# Side-chain replacements in a minibinder against Nitrosomonas FliT

The target was FliT from Nitrosomonas, a member of a family of flagellar chaperones; the sequence used may represent a single domain.

Target sequence: MNEAQILATYKAILATTRQMLVAVEKNEWDTVNKLGQQCKQLTDTLTAHPIRQVLSKEAQKEKVALIQQIFACDAKIRAITEPGITRLHHYLSSVHKAIE

The site was a largely helical surface, with hydrophobic residues such as Trp29, Ile67, Phe71 and Ile85, charged residues such as Asp74, Arg78 and Glu82, and a loop from His49 to Leu55. The binder, 88 residues long, addressed it with two helices.

Starting design: LKELLKELKKLLKKFRKYARENREKLDELKELIEALDNPELRKQLAQIRQIYKITYEIIETFIKQAKAEIAALEEEEEEEEEEEEEEE

Predicted starting complex, target first:
């Protein structure tokens, strides 16, 4: 992969992650799973070329910014999903205490 | 060169932290899924766990890429130092 293809791949991952956020907000879980599989396929493309010469300084800065945006989007997705996980933990703890 | 190495090493530390956090959530979700009797809740949690699994795999890929970039930059630095020593 050349420098332009690497950056295009990160941009596609970001776009897909943003689509996942929208789907999570709408509770469209089948769509979330499809978009997640697309993210994995895009990420696997990067894995197929794990050793590459150093990107230009400009390209490296753009890559870092894209990764930061991907993680920021992931944090928003987690903010939606984690409260439900916490409530289930509390529910199971309550059931356990009632059985005792 | 040194600035780029420093930024990549900072990113690698962030990636490892995120990977650890995702791994913990994967284990937490697995335990919840196994503890629940409700098939509908199990299905919903499995879908959420898949998100965390995909994120973990993405983070691991970013870790591999950062390690490869650091190794390549360190190899280039060694080659430059060897060439300077041979140019007397």
């Amino acid at each position: 992969m050349n420098e332009a293809q690497i950056l295009a791949t990160y941009k596609a991952i970001l776009a897909t992650t943003r689509q996942m956020l929208v789907a999570v907000e709408k509770n469209e879980w089948d769509t979330v799973n499809k978009l997640g599989q697309q993210c994995k396929q895009l990420t696997d493309t990067l894995t197929a070329h794990p050793i590459r010469q150093v990107l230009s300084k400009e390209a490296q800065k753009e890559k870092v910014a894209l990764i930061q945006q991907i993680f920021a989007c992931d944090a928003k997705i987690r903010a939606i999903t984690e409260p439900g996980i916490t409530r289930l933990h509390h529910y199971l703890s309550s059931v356990h205490k009632a059985i005792e | 060169l040194k600035e780029l190495l420093k930024e990549l090493k900072k990113l690698l530390k962030k990636f490892r932290k995120y990977a650890r956090e995702n791994r913990e959530k994967l284990d937490e979700l697995k335990e919840l899924i196994e503890a629940l009797d409700n098939p509908e809740l199990r299905k919903q949690l499995a879908q959420i766990r898949q998100i965390y699994k995909i994120t973990y795999e993405i983070i691991e890929t970013f870790i591999k890429q950062a390690k490869a970039e650091i190794a390549a930059l360190e190899e280039e630095e060694e080659e430059e130092e060897e060439e300077e020593e041979e140019e007397e």

All structures were models, and all binding effects were computed from them rather than measured. Each candidate was built on, and compared with, the best design so far, here called the incumbent.

## E28K + A35K + L45F + I51V

Against the starting design, this candidate roughly tied on predicted affinity and was not retained. Binder Lys28 and Phe45 kept their predecessors' contacts with target His89 and Leu88, and Phe45 added Gly84, while binder Lys35 reached target Leu92 and His96. The shorter Val51 in the binder held target Trp29 but lost Val32. Gains and losses may have cancelled.

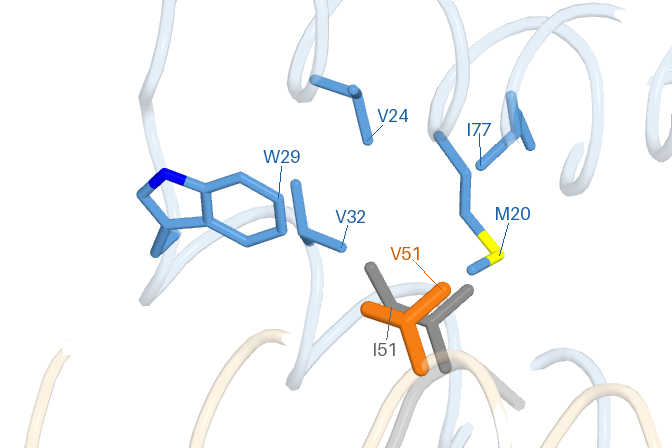
I51V beside target Trp29, Val32 and Ile77, with the old side chain gray, the new one orange and the target's residues blue. In every panel, a dashed line is a polar contact in that particular model; some don't hold up in repeat predictions, and the text doesn't count them.

## E3T + N22Q + Q47F + L73M

These replacements conferred essentially no change in predicted binding, and the incumbent stood. Binder Gln22 preserved the hydrogen bond from Asn22 to target Arg78, and Phe47 lay against target Trp29 as Gln47 had. Binder positions 3 and 73 made little or no contact, so the interface was mostly unaltered.

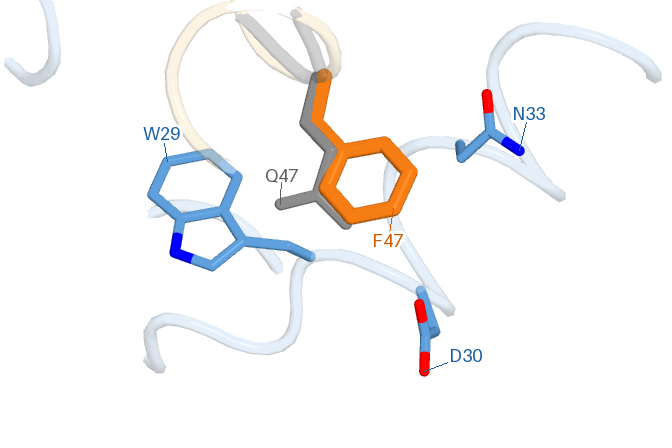
Q47F with target Trp29, Asp30 and Asn33.

## L41F + Q47Y + Y52M + F62G

This combination was predicted to be unfavorable for binding. Binder Phe62 had rested against target Tyr10, Ile67 and Phe71, a surface that glycine, lacking a side chain, scarcely reached. Binder Met52 likewise surrendered the tyrosine's packing and its hydrogen bonds to target Thr81 and Glu82. Removing these rings probably outweighed the added contacts of binder Phe41 with target Leu88 and of binder Tyr47 with target Asp30 and Asn33.

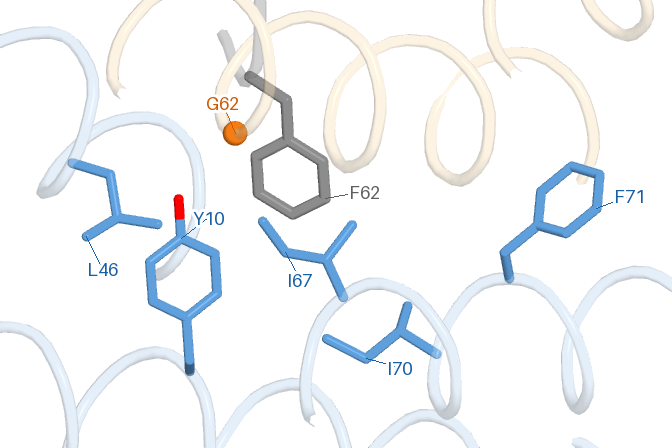
F62G with target Tyr10, Ile67 and Phe71.

## L29D

The computed consequence of L29D was weakened binding. Binder Leu29, in the first helix, had packed against target Ile85. The candidate could not be placed reliably on the target, so its contacts were unknown, but a carboxylate is plausibly a poor partner for that hydrocarbon side chain.

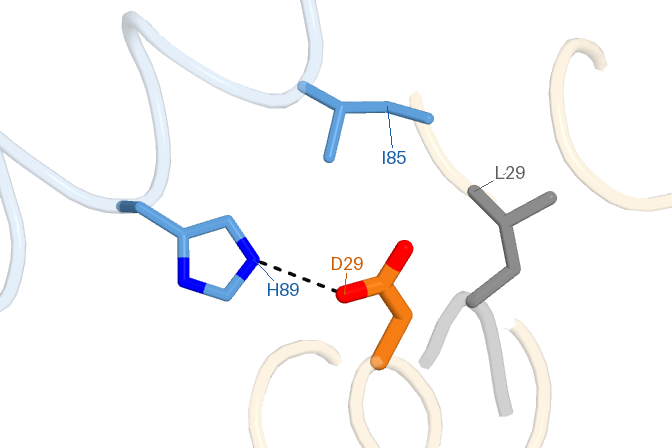
L29D with target Ile85 and His89.

## L32W + L45K + Q65Y + L73M

Introducing these replacements lowered the binder's predicted affinity. Binder Trp32 still met target His89 and Leu92, whereas Lys45 brought a charge alongside target Leu88. Binder Tyr65 exchanged a hydrogen bond to the backbone of target Leu46 for packing against Tyr10, Leu46 and Ile51, and binder Met73 made no lasting contact. Binder Leu29 and Ile48 lost target Ile85 and Trp29, respectively, suggesting a disturbed fit that could not be assigned to any one replacement.

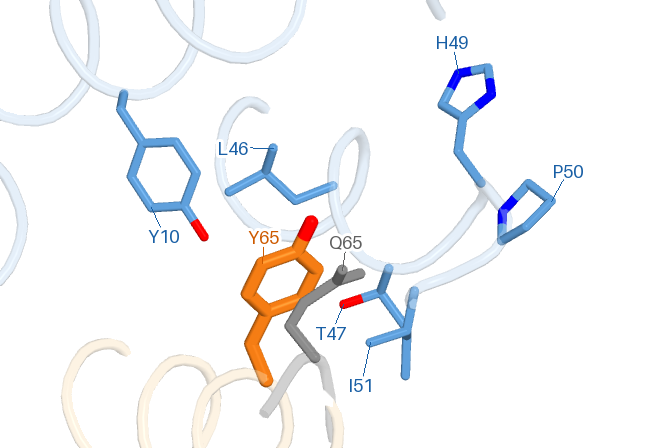
Q65Y with target Tyr10, Leu46 and Ile51.

## K25E + E28A + Y52A + E69L

Against the incumbent, this candidate lost heavily on predicted affinity. No dependable bound arrangement emerged, leaving only the old contacts as a guide. K25E put a negative charge where the binder had met target Glu82, and E28A shortened the side chain facing target His89. Y52A removed a ring that both packed and hydrogen-bonded, while E69L abolished the charge paired with target Lys63. Any of these could have contributed.

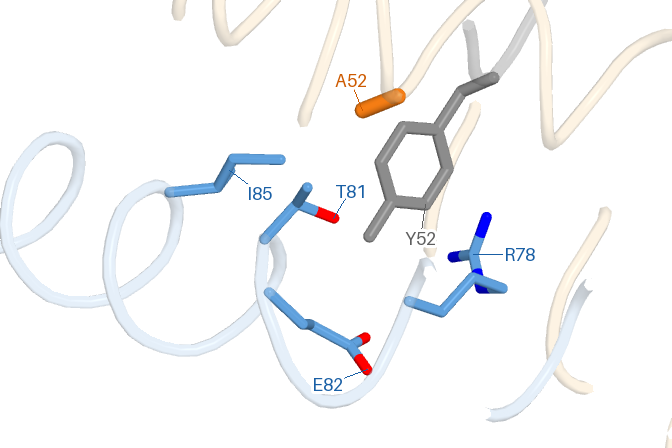
Y52A with target Arg78, Thr81, Glu82 and Ile85.

## Y18I + L32I + Y52A + E76Q

Judged against the incumbent, this set conferred diminished binding in the model. Binder Ala52 made no persistent contact where tyrosine had engaged target Arg78, Thr81, Glu82 and Ile85. Binder Ile32 kept target His89 but lost Leu92, Ile18 remained on target Phe71, and Gln76 stayed peripheral. The missing tyrosine was the likeliest cause, although it was not isolated.

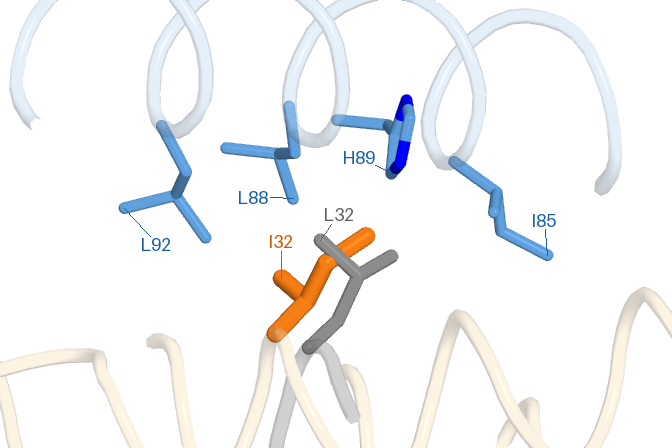
L32I with target Ile85, His89 and Leu92.

## Q47N

Q47N was predicted to be favorable for binding, and the candidate became the incumbent. Binder Asn47, in the second helix, still lay against target Trp29, with an amide side chain one methylene shorter. Further along, binder Ile51, Ile54 and Thr61 gained packing against target Ile77, Met20 and Leu46, respectively, although binder Tyr52 lost its hydrogen bond to target Thr81. The shorter side chain may have let the helix settle closer.

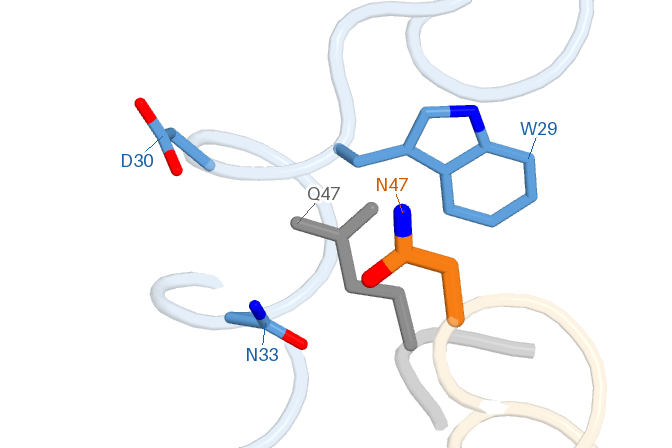
Q47N with target Trp29, Asp30 and Asn33.

## K25R

K25R resulted in weaker predicted binding. In the new incumbent, binder Lys25 formed a salt bridge with target Glu82. Arginine preserved that bridge and added packing against target Ile85, so the contacts did not explain the decline.

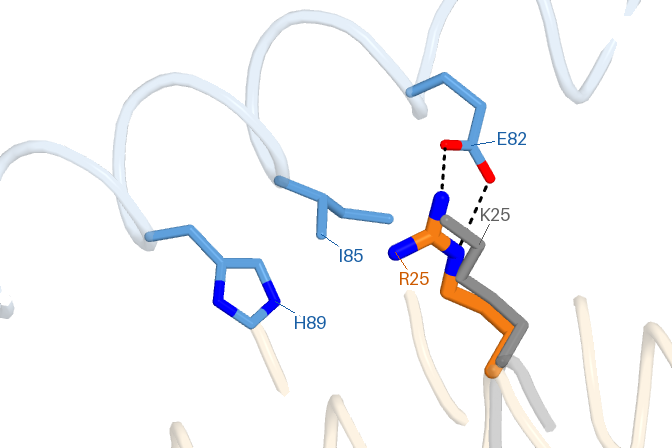
K25R with target Glu82, Ile85 and His89.

## I59V

Introducing I59V kept the predicted affinity about level, and the incumbent was unchanged. Both residues at binder position 59 packed against target Phe71. A small branched hydrophobic side chain appeared sufficient, with isoleucine's extra carbon adding little.

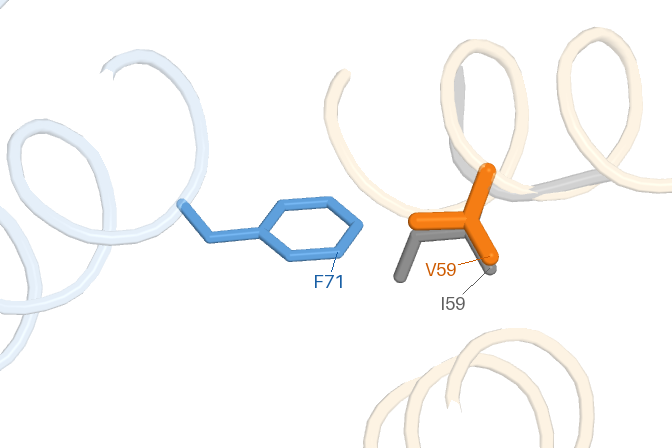
I59V with target Phe71.

## E28S + L36M + I54F + E69L

This candidate lost to the incumbent on predicted affinity. Binder Phe54 remained against target Gly36 but lost Met20, perhaps because the rigid ring could not follow isoleucine into that space. Binder Leu69 met target Gln60, giving up the salt bridge to Lys63 and the packing against Ile51. Binder Ser28 shed only marginal contacts, and the reach of binder Met36 to target Tyr91 evidently did not compensate.

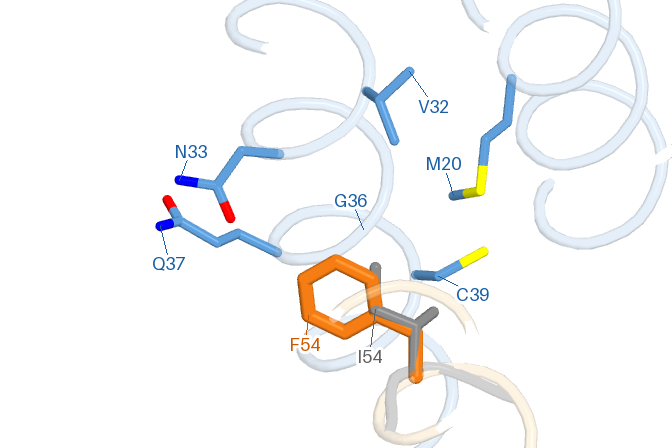
I54F with target Met20, Val32 and Gly36.

## K25I + I54F + E57K + E69H

These replacements conferred greatly diminished binding in the model. Binder Ile25 and His69 retained some packing but lost the salt bridges to target Glu82 and Lys63. Binder Phe54 again missed target Met20, lying against Asn33 and Gly36. A new salt bridge from binder Lys57 to target Asp44 was apparently no substitute for the lost interactions.

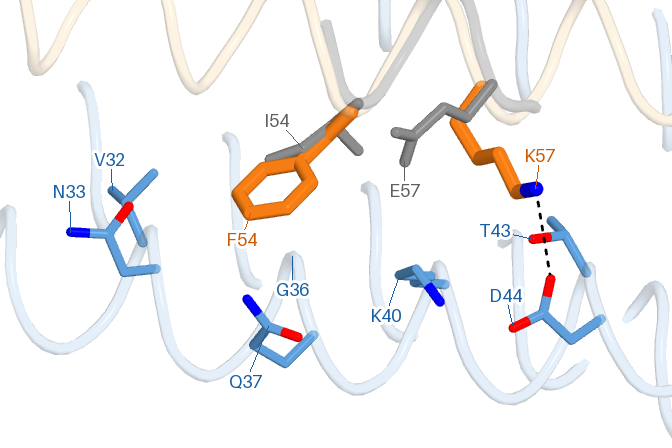
I54F + E57K with target Asn33, Gly36, Lys40 and Asp44.

## F15A + E69A

This pair was predicted to be strongly unfavorable for binding. Binder Ala15 still touched target Phe71 but no longer reached Ile67. Binder Ala69 lost target Ile51 and the salt bridge to Lys63, and the bridge from binder Lys25 to target Glu82 also disappeared. Reduced hydrophobic cover and lost charge pairing probably both mattered, though their shares could not be separated.

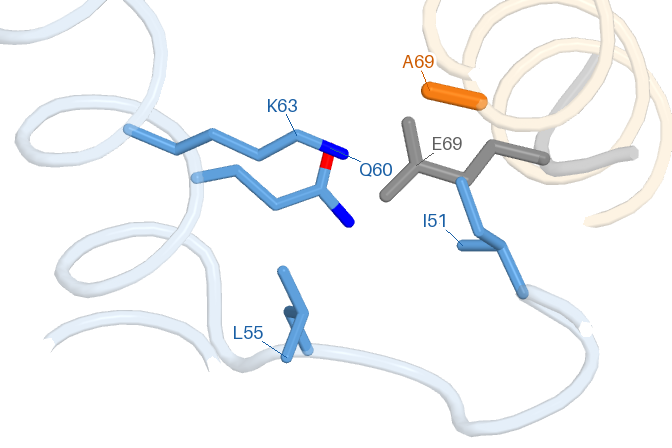
E69A with target Ile51, Gln60 and Lys63.

## I48L

The modelled consequence of I48L was much weaker binding. Binder Leu48 touched target Thr81 and Ile85 just as isoleucine had. Elsewhere, binder Tyr52 regained its hydrogen bond to target Thr81, but binder Ile51 and Ile54 lost target Ile77 and Met20, and binder Lys25 lost its salt bridge. Moving the side chain's branch point may have shifted the helix, undoing packing that had appeared with Q47N.

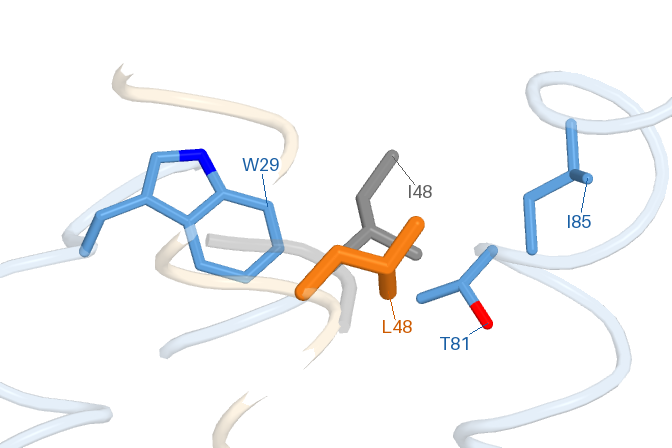
I48L with target Trp29, Thr81 and Ile85.

## A72Y + E77I

Introducing A72Y + E77I raised the predicted affinity, and both replacements were carried forward. Binder Ala72 had made no lasting contact, whereas tyrosine lay along the target loop from Ile51 to Val54 and hydrogen-bonded to the backbone of Arg52. Binder position 77 stayed clear of the target, and binder Gln65 lost its hydrogen bond to target Leu46. The added loop coverage was the probable source of the gain, although A72Y was not tested alone.

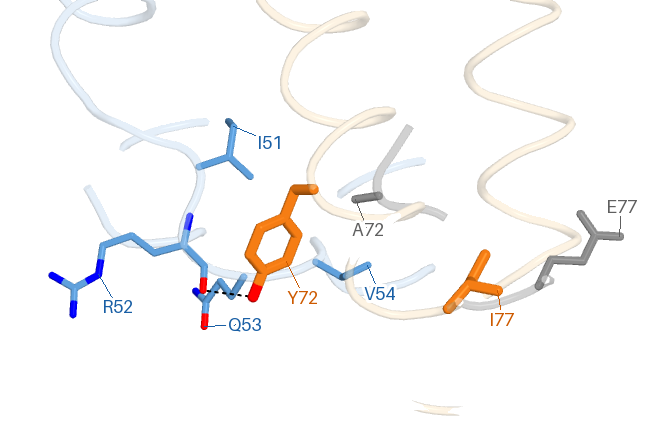
A72Y + E77I with target Ile51, Arg52, Gln53 and Val54.

## N22K

Against the incumbent, N22K approximately tied on predicted affinity and was not adopted. Binder Lys22 exchanged asparagine's hydrogen bond to target Arg78 for a salt bridge to Asp74, while bringing its positive charge close to Arg78. Binder Thr55 also lost its hydrogen bond to target Asp74. Attraction and repulsion may have roughly balanced.

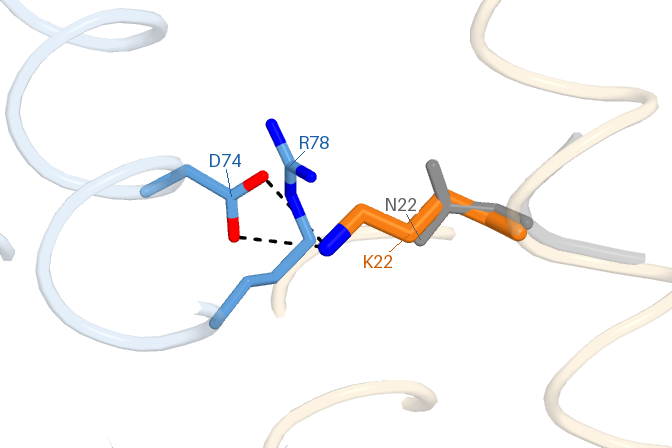
N22K with target Asp74 and Arg78.

## F15Y + Y18R + I51L + F62I

This set conferred improved predicted binding and became the incumbent. Binder Arg18 formed a salt bridge with target Asp74, where tyrosine had offered a hydrogen bond, and both packed against Phe71 and hydrogen-bonded to its backbone. Binder Leu51 added target Val32 to its contacts with Trp29 and Ile77. Binder Tyr15 and Ile62 maintained the cover over target Ile67 and Phe71, although Ile62 gave up Tyr10 and Ile70. The charge pair and the fuller packing near Val32 were plausible contributors, but neither was isolated.

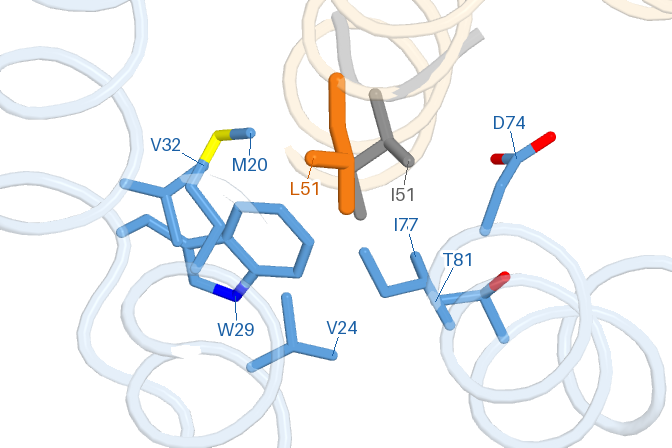
I51L with target Trp29, Val32 and Ile77.

## A35R + L36Q

This pair was predicted to be about neutral for binding and was not kept. Gln36, in the binder's connecting loop, lost leucine's contact with target Leu92, while binder Arg35 took up packing against that residue. The aliphatic stem of arginine may have stood in for the leucine.

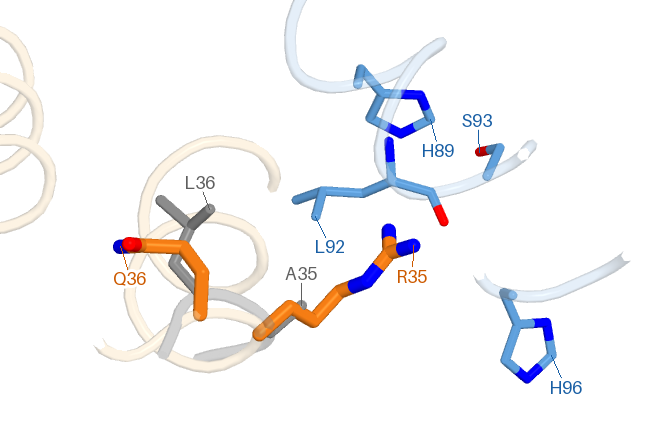
A35R + L36Q with target His89, Leu92 and His96.

## Y52W

Y52W led to greatly weakened binding in the model. Binder Trp52 remained well engaged with target Arg78, Glu82 and Ile85 and still hydrogen-bonded to Thr81. In the binder's first helix, however, Leu11, Tyr15 and Arg18 lost packing against target Val64, Ile67 and Phe71, respectively. The larger ring may have displaced that helix, at a cost that new contacts along the second helix did not repay.

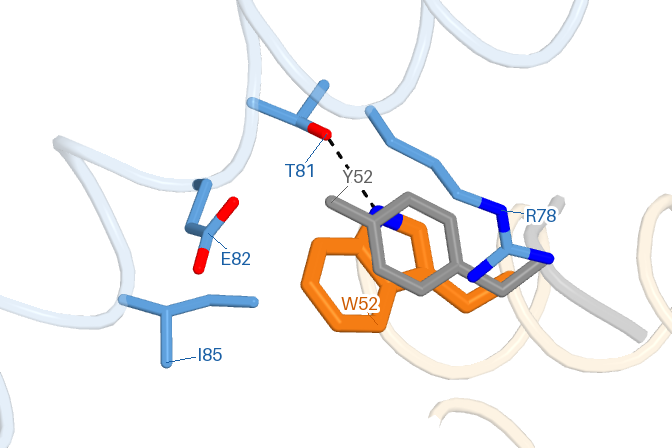
Y52W with target Arg78, Thr81, Glu82 and Ile85.

## The resulting design

The best design carried F15Y + Y18R + Q47N + I51L + F62I + A72Y + E77I. Its interface was modelled with confidence, and it was predicted to bind far better than the starting design.

Final sequence: LKELLKELKKLLKKYRKRARENREKLDELKELIEALDNPELRKQLANIRQLYKITYEIIETIIKQAKAEIAYLEEEIEEEEEEEEEEE

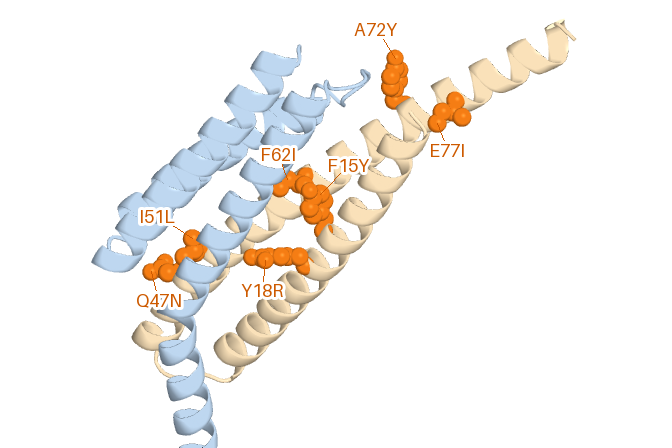
The whole final complex, with the target pale blue, the binder pale orange and side chains differing from the start as orange spheres.

## What the target asked of a binder

The predictions favored closely fitted hydrophobic packing. Target Ile67 and Phe71 were best covered by an aromatic residue at binder position 15 and a substantial hydrophobic one at 62, with isoleucine or valine at 59. Around target Trp29, Met20 and Ile85, the preferred binder residues were Asn47, Ile48, Leu51, Ile54 and Leu29. Binder Tyr52 combined packing with a hydrogen bond to target Thr81, and every candidate that replaced it, with a smaller or larger residue, fared worse.

The favored design also paired binder Arg18, Lys25 and Glu69 with target Asp74, Glu82 and Lys63, and laid binder Tyr72 on the target loop. Support for positions 15, 18, 51, 54, 62, 69 and 72 came only from combined replacements and was therefore less certain.

Single replacements argued against aspartate at binder position 29, arginine at 25, leucine at 48 and tryptophan at 52. Combined ones cautioned against shrinking positions 15 and 62 to alanine or glycine, placing phenylalanine at 54, or removing the charge at 69. Even a conservative replacement that kept its own contacts could lower predicted affinity, so the fit of both helices had to be considered together.